The target was a CRM domain-containing protein from Bacillota.

Target sequence: MTLTGKQKRYLRSLMVTETAVIQIGKGSISDALVLQTKETLLAREVIKIKVQNNNDEDLEQLATELAEACDAHLVQIIGRNFVLYRRNSEKPKIVLPE

Starting binder sequence: SPENKKINRVIEKQIKILARLVKKAGLKESQKKLAKIARKAERVKREGLGRDDQEDVILELLELIMEIKEGGLDAKELEKMIKTLKKYLPQ

Predicted complex (target, then binder):
């Protein structure tokens, strides 16, 4: 499924003032991080993740890689934060605009 | 429309407040980012653009405000701005 521009803007509005629930420290994406991210997406559907200043990786590449590993949409990258979205088909919480 | 004019006035007021804050704090990169947002807000007003474009400006403002807070500037004016601007986002 591909998110429309309207749907992405809606998710941005939900998350803009939220704090990150996952912090990525030094290094590349680990299996533990992927599992944590999948579990958090299952519970919340939309989450904000912060890449700490001590991580030297390309932020866009990191965000894209984690999104793909979690089968999630990369909604936004802003500063050192990014937003992921994954619909929970069994217990959906977020109603996206059409 | 009367609602669009109200939203534009709110955006203009918040931009003026944030401009004073970032100038007083010496935040040069934030000043540059705010100048770009201000030009977009003026285009939205001048061209009579609708609610989607106004919301884009509001989101950009909020994103900048949150970045400033993460950078350590903690002012009650920022919290008031967040509350005011969020009123005009869908929820």
């Amino acid at each position: 499924m591909t998110l429309t521009g309207k749907q992405k803007r809606y998710l941005r509005s939900l998350m803009v003032t939220e704090t990150a629930v996952i912090q990525i420290g030094k290094g590349s994406i680990s299996d533990a991080l992927v599992l944590q991210t999948k579990e958090t997406l299952l519970a919340r559907e939309v989450i904000k993740i912060k890449v700490q200043n001590n991580n030297d990786e390309d932020l866009e590449q990191l965000a894209t890689e984690l999104a793909e590993a979690c089968d999630a949409h990369l909604v936004q990258i802003i500063g050192r934060n990014f937003v992921l979205y994954r619909r929970n088909s069994e217990k959906p919480k977020i109603v996206l605009p059409e | 429309s009367p609602e669009n004019k109200k939203i534009n006035r709110v955006i203009e007021k918040q931009i003026k407040i944030l401009a004073r804050l970032v100038k007083k704090a010496g935040l040069k990169e934030s000043q540059k980012k705010l100048a770009k947002i201000a030009r977009k807000a003026e285009r939205v007003k001048r061209e009579g653009l609708g609610r989607d474009d106004q919301e884009d400006v509001i989101l950009e403002l909020l994103e900048l405000i949150m970045e400033i807070k993460e950078g350590g500037l903690d002012a009650k004016e920022l919290e008031k701005m967040i509350k005011t601007l969020k009123k005009y986002l869908p929820q």

All structures and outcomes described here were computed, and remain plausible predictions that no experiment has checked.

The first variant changed binder residues Asn4 to Glu and Lys24 to Ala, both in helix 1 and neither in steady contact with the target. After these edits, the binder was predicted to hold the target about as tightly as the starting design did. The new residues also stayed off the interface, and the starting design was retained.

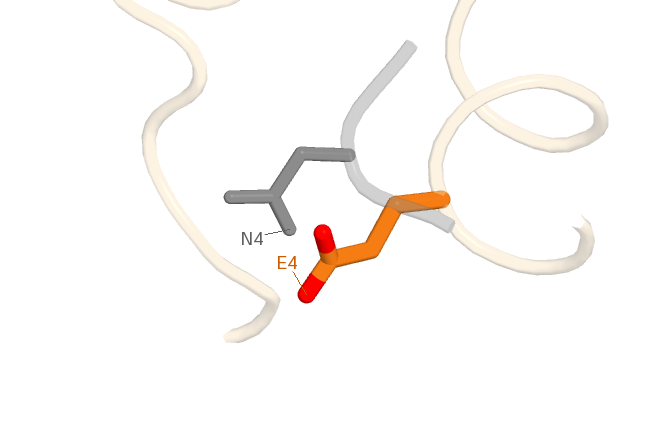
Asn4 to Glu, with the old side chain gray and the new one orange; target residues, blue in close-ups, are too distant to appear here. These views use one predicted model apiece and draw its polar contacts as dashes; the text counts only contacts that most of the models share.

In binder helix 3, Leu59 to Ile was paired with Glu63 to Ala. Leu59 had rested against target Arg9, Arg12, Ser13 and Val16, while Glu63 had formed a salt bridge with target Arg12, hydrogen-bonded to Gln76 and touched Val16 and Ile78. The predicted effect on affinity was beneficial, and this became the best design so far. Ile59 kept all but the Val16 contact, and Ala63 touched only Ile78. Farther along, binder Glu67 reached target Gly79, and binder Glu70 gained a salt bridge with target Lys50. A smaller residue at 63 may have let the helix settle against the target's strands, although neither edit was tested alone.

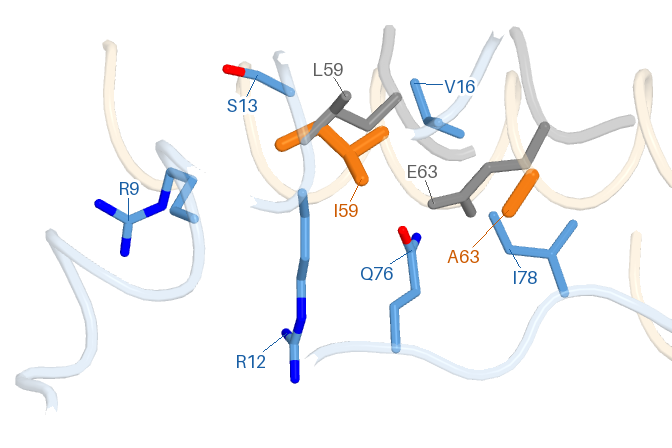
Leu59 to Ile and Glu63 to Ala, with target Arg9, Arg12, Ser13, Val16, Gln76 and Ile78.

Met66 to Asp and Glu70 to His altered binder residues that had contacted target Thr17 and target Lys50 and Asn81, respectively. Once these edits were made, the modelled interaction was severely undermined. Asp66 still touched Thr17, but His70 kept neither the Lys50 salt bridge nor the Asn81 hydrogen bond, and binder Glu67 left target Gly79. This end of helix 3 had probably loosened.

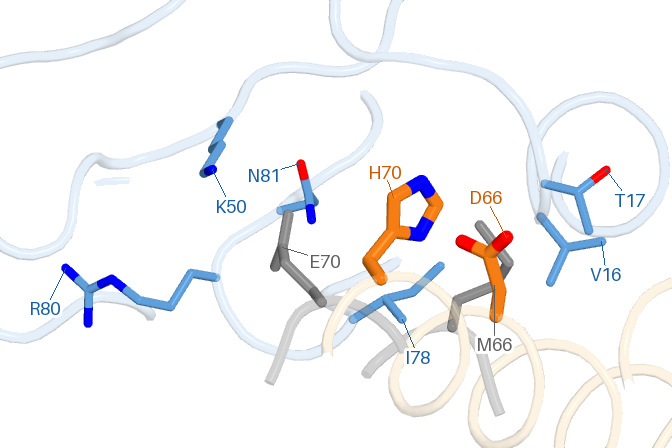
Met66 to Asp and Glu70 to His, near target Thr17, Lys50 and Asn81.

The next variant combined Asp52 to Gln, Leu62 to Met and Glu70 to Asp. Binder Asp52 had formed a salt bridge with target Arg9, Leu62 had touched target Val16, and Glu70 had engaged target Lys50 and Asn81. The edits were predicted to impair binding greatly. Gln52 and Met62 kept their partners, but the Arg9 salt bridge disappeared, as did a hydrogen bond from binder Lys86 to target Thr17. The shorter Asp70 retained both polar links without lying against Lys50. Lost charge pairing and reduced reach may both have contributed.

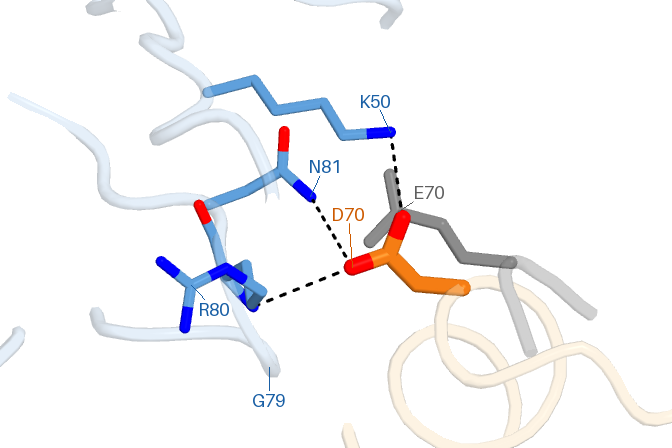
Glu70 to Asp, with target Lys50, Gly79, Arg80 and Asn81.

Glu55 to Tyr, Met66 to Ser and Glu67 to Asn replaced binder residues that had, respectively, grazed target Arg9 and contacted target Thr17 and Gly79. After these edits, the binder was expected to hold on far more loosely than the best design so far. Tyr55 lay against Arg9, Ser66 hydrogen-bonded to the target's Val16 backbone, and Asn67 scarcely reached Gly79. The new contacts perhaps could not replace methionine's nonpolar bulk beside Thr17.

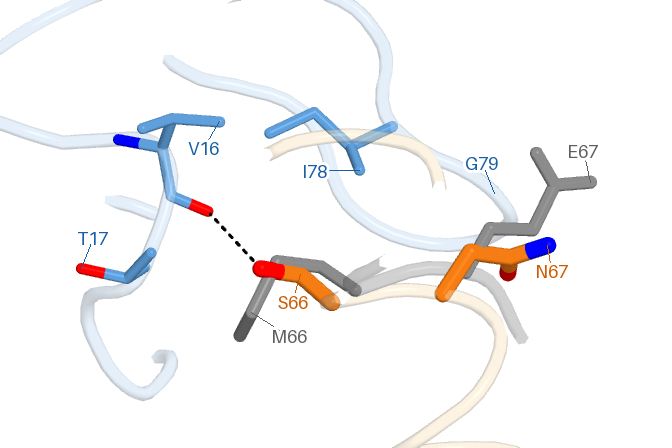
Met66 to Ser and Glu67 to Asn, with target Val16, Thr17, Ile78 and Gly79.

Asp52 to Met and Leu89 to Met changed a salt-bridge partner of target Arg9 and a binder loop residue resting on target Ser13. The computed effect on affinity was strongly detrimental. Met52 touched Arg9 without pairing with its charge, Met89 reached target Val16 as well as Ser13, and binder Pro90 also met Ser13. Because the loop gained contacts, the missing negative charge at 52 seemed the likelier cause.

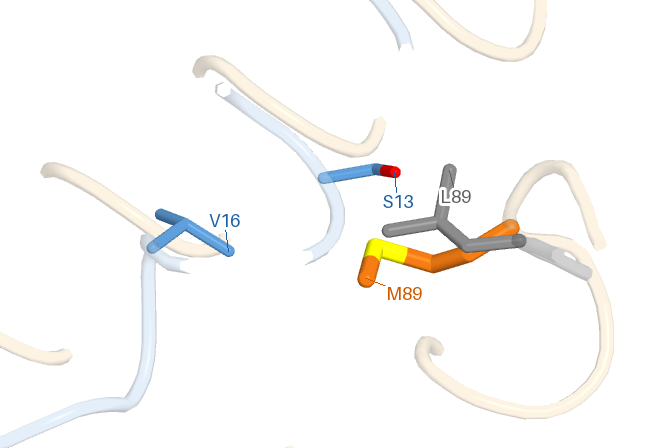
Leu89 to Met, with target Ser13 and Val16.

Another variant carried Val22 to Leu, Ile59 to Leu and Leu89 to Ile. Binder Val22 had no steady partner, Ile59 had touched target Arg9, Arg12 and Ser13, and Leu89 had touched Ser13. With these edits made, the predicted interaction was preserved, and they were not carried forward. Those contacts persisted, and binder Asp56 gained a salt bridge with Arg12. The tolerance for leucine at 59 suggested that the earlier gain owed more to Ala63.

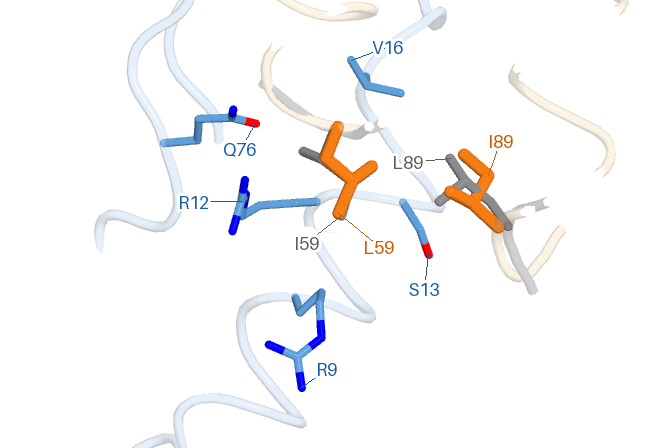
Ile59 to Leu and Leu89 to Ile, near target Arg9, Arg12 and Ser13.

Among the binder edits Glu67 to Gln, Gly71 to Lys and Met81 to Gln, only the first affected a contact, with target Gly79. Together they probably made no difference to predicted binding, and were not kept. Gln67 touched target Ile78 and Gly79, and the other two stayed clear. Binder Glu70 lost its salt bridge with target Lys50, suggesting that this link was dispensable here.

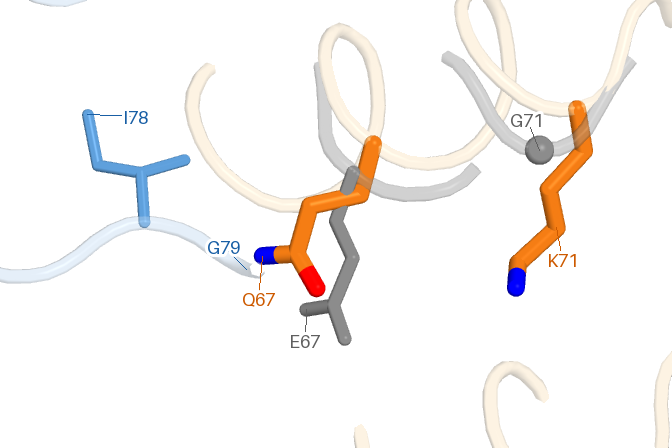
Glu67 to Gln and Gly71 to Lys, with target Ile78 and Gly79.

Asp56 to Tyr, Leu62 to Ile and Ala63 to Leu came next. Binder Asp56 had formed a salt bridge with target Arg9, while the other two had touched target Val16 and Ile78, respectively. After these edits, the modelled binder held on far more loosely than the best design so far. It could not be placed reliably, so its contacts were unknown. Charge loss at 56 and crowding at 63 were both plausible causes.

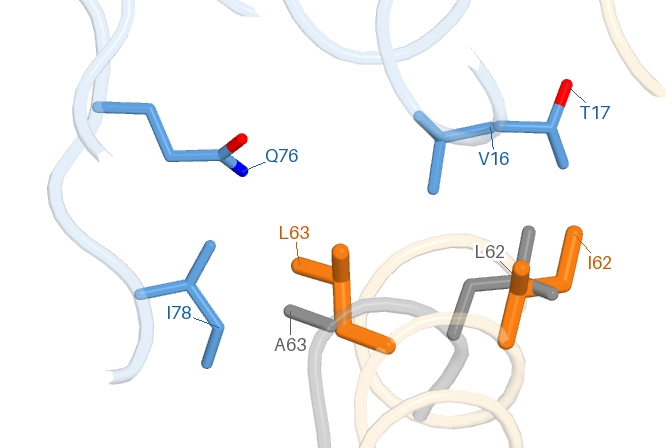
Ala63 to Leu and Leu62 to Ile, with target Val16, Thr17, Gln76 and Ile78.

Glu55 to Val was combined with Lys76 to Pro and Lys80 to Asp. Binder Glu55 had only brushed target Arg9, and the two helix 4 lysines had no steady target contact. The expected effect on affinity was beneficial, and all three edits entered the best design so far. Val55 settled against Arg9, which binder Ile59 no longer touched, and binder Pro90 met target Ser13. Valine may have suited the nonpolar stem of the arginine, although Pro76 and Asp80, both off the interface, could have acted indirectly.

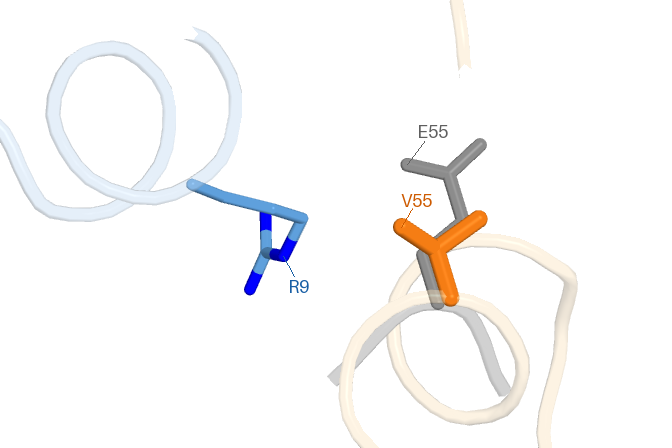
Glu55 to Val, with target Arg9.

Met66 to Gln and Gln91 to Arg changed one binder residue lying against target Thr17 and another grazing target Tyr10. Once these edits were made, the predicted interaction was undermined. Gln66 still touched Thr17, and Arg91 found no steady partner. Binder Glu67 lost its contact with target Ile78 and its hydrogen bond to the Gly79 backbone, both present in the best design so far, and binder Glu70 lost its salt bridge. A more polar residue at 66 may have unsettled this stretch.

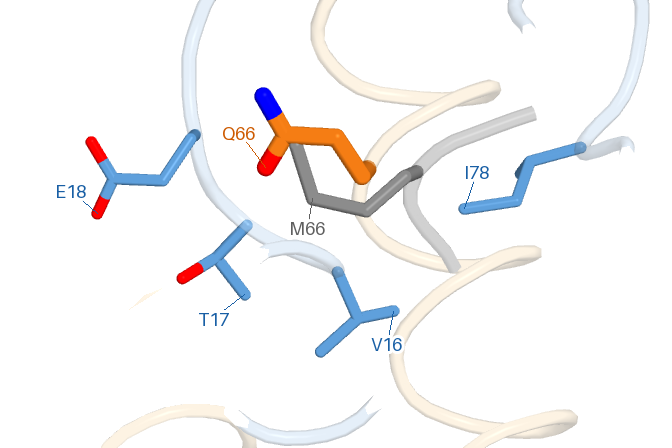
Met66 to Gln, with target Val16, Thr17, Glu18 and Ile78.

Pro2 to Ala, Glu67 to Gln and Ile68 to Ala followed. Of these binder residues, only Glu67 had engaged the target, at Ile78 and Gly79. The edits probably left computed binding unchanged and were not retained. Gln67 touched only Gly79, without the hydrogen bond, and binder Glu70 again lost its salt bridge, so neither polar link appeared essential.

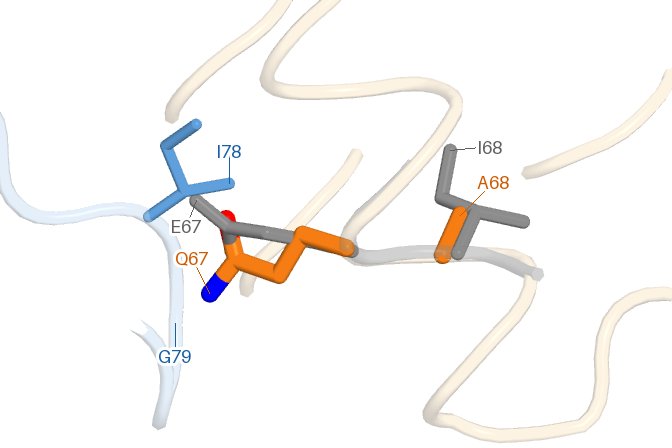
Glu67 to Gln and Ile68 to Ala, with target Ile78 and Gly79.

Asp56 to Arg and Glu67 to Pro replaced one binder acid paired with target Arg9 and another contacting target Ile78 and Gly79. After these edits, the predicted hold was far looser than that of the best design so far, and no dependable bound arrangement emerged. Arg56 may have repelled Arg9, and proline, lacking a backbone amide hydrogen, may have distorted helix 3.

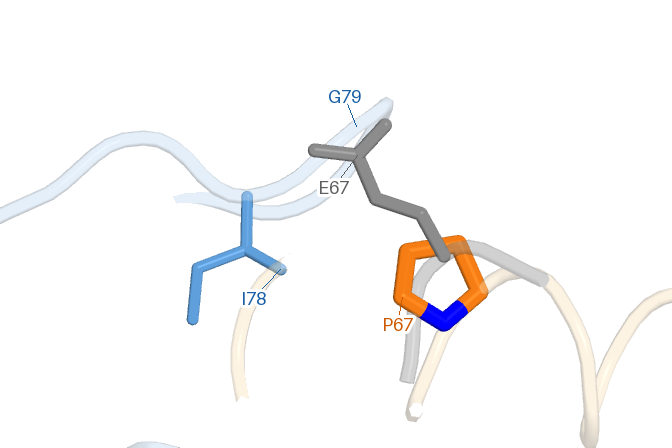
Glu67 to Pro, with the variant overlaid on the earlier design's pose beside target Ile78 and Gly79.

Val55 to Ile, Ile59 to Val and Glu70 to Val were made together. Binder Val55 had touched target Arg9, Ile59 target Arg12 and Ser13, and Glu70 target Lys50 and Asn81. The predicted effect on affinity was severely detrimental. Ile55 stayed on Arg9, which gained a backbone hydrogen bond from binder Asp52, but Val59 lost Arg12 and Val70 had no steady partner. The valines were probably too short, and Val70 could not replace glutamate's polar interactions.

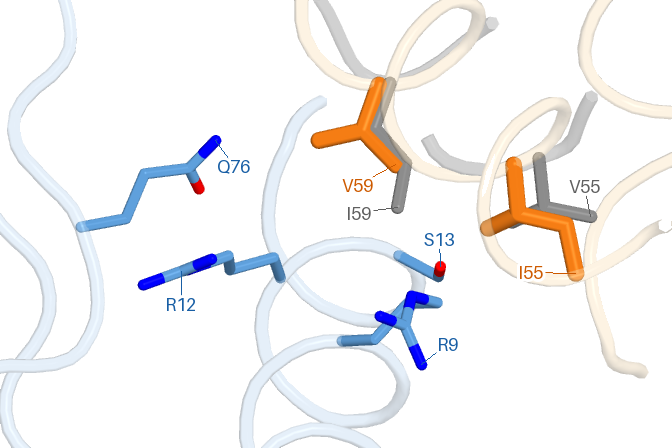
Ile59 to Val and Val55 to Ile, with target Arg9, Arg12, Ser13 and Gln76.

Glu67 to Lys, Glu70 to Leu and Leu89 to Thr altered the binder's contacts with target Ile78 and Gly79, with Lys50 and Asn81, and with Ser13, respectively. Once these edits were made, the modelled interaction was greatly undermined. Lys67 and Thr89 only skimmed the former partners, and Leu70 merely grazed Asn81. Removing two acids and adding a lysine may have been unfavorable near the target's positively charged Lys50 and Arg80.

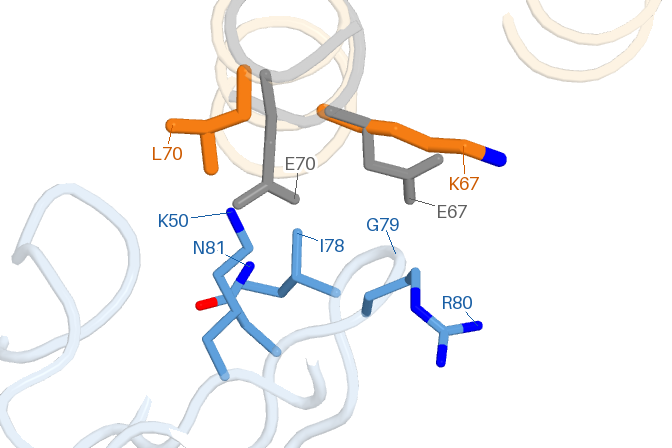
Glu67 to Lys and Glu70 to Leu, with target Lys50, Ile78, Gly79, Arg80 and Asn81.

Lys5 to Glu, Asp53 to Ala and Ala75 to Ile involved binder residues in helix 1, helix 3 and a loop, none steadily touching the target. These edits were expected to make no difference to binding and were not kept. The replacements likewise formed no lasting contacts, which probably explained the result.

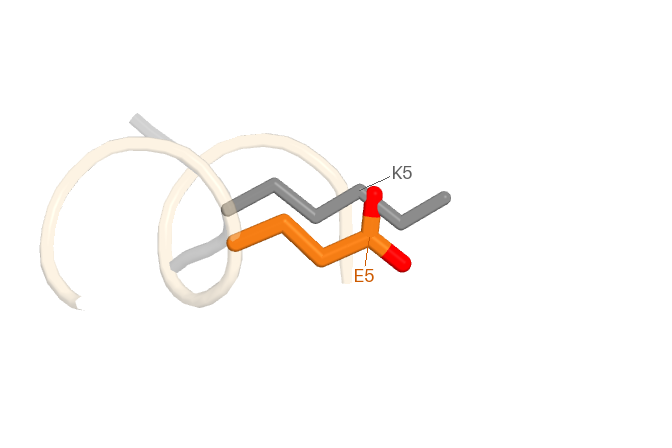
Lys5 to Glu, with no target residue near enough to draw.

Leu64 to Val, in binder helix 3, and Leu73 to Phe, in the following loop, also changed residues without steady target partners. After these edits, the binder was predicted to hold on about as tightly as the best design so far, which was retained. Neither new residue engaged the target, and a backbone hydrogen bond gained from binder Asp52 to target Arg9 brought no evident benefit.

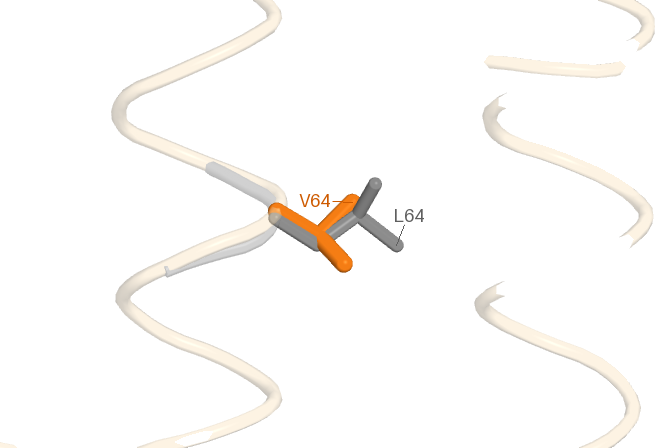
Leu64 to Val, with no target residue near enough to draw.

The best design overall carried Glu55 to Val, Leu59 to Ile, Glu63 to Ala, Lys76 to Pro and Lys80 to Asp. Its interface was modelled with confidence, and it was predicted to bind far better than the starting design.

Final binder sequence: SPENKKINRVIEKQIKILARLVKKAGLKESQKKLAKIARKAERVKREGLGRDDQVDVIIELLALIMEIKEGGLDAPELEDMIKTLKKYLPQ

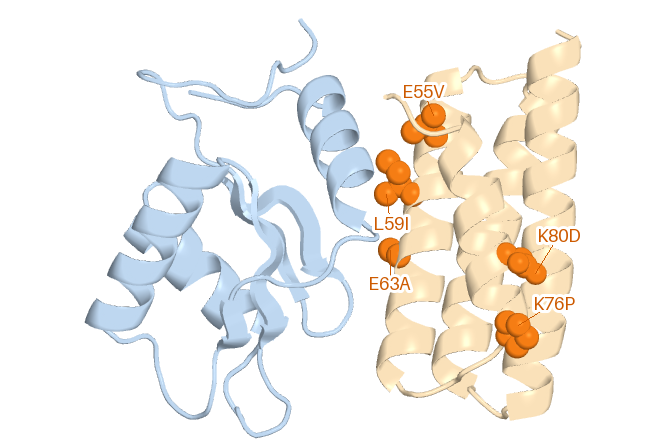
The final complex, with the target pale blue, the binder pale orange and side chains differing from the start shown as orange spheres.

The predictions favored a binder whose helix 3 offered a nonpolar middle between acidic ends. At one end, Asp52 and Asp56 paired with target Arg9, with Val55 alongside. In the middle, the favored residues were Ile or Leu at 59 against target Arg12 and Ser13, Leu62 and Met66 over target Val16 and Thr17, and a small Ala63 facing target Ile78. At the other end, Glu or Gln at 67 met target Gly79, and Glu70 reached target Lys50 and Asn81. Binder Lys86 added a hydrogen bond to target Thr17, while Leu89 and Pro90 covered target Ser13.

The predictions disfavored removing the acids at binder positions 52 or 56, placing a polar residue at 66, or replacing Glu70, even though its salt bridge alone seemed dispensable. Leucine at 63, valine at 59 and proline or lysine at 67 also appeared only in variants with much weaker predicted binding, whereas edits confined to positions off the interface changed little. Every variant combined several edits, so these preferences at single positions remained inferences.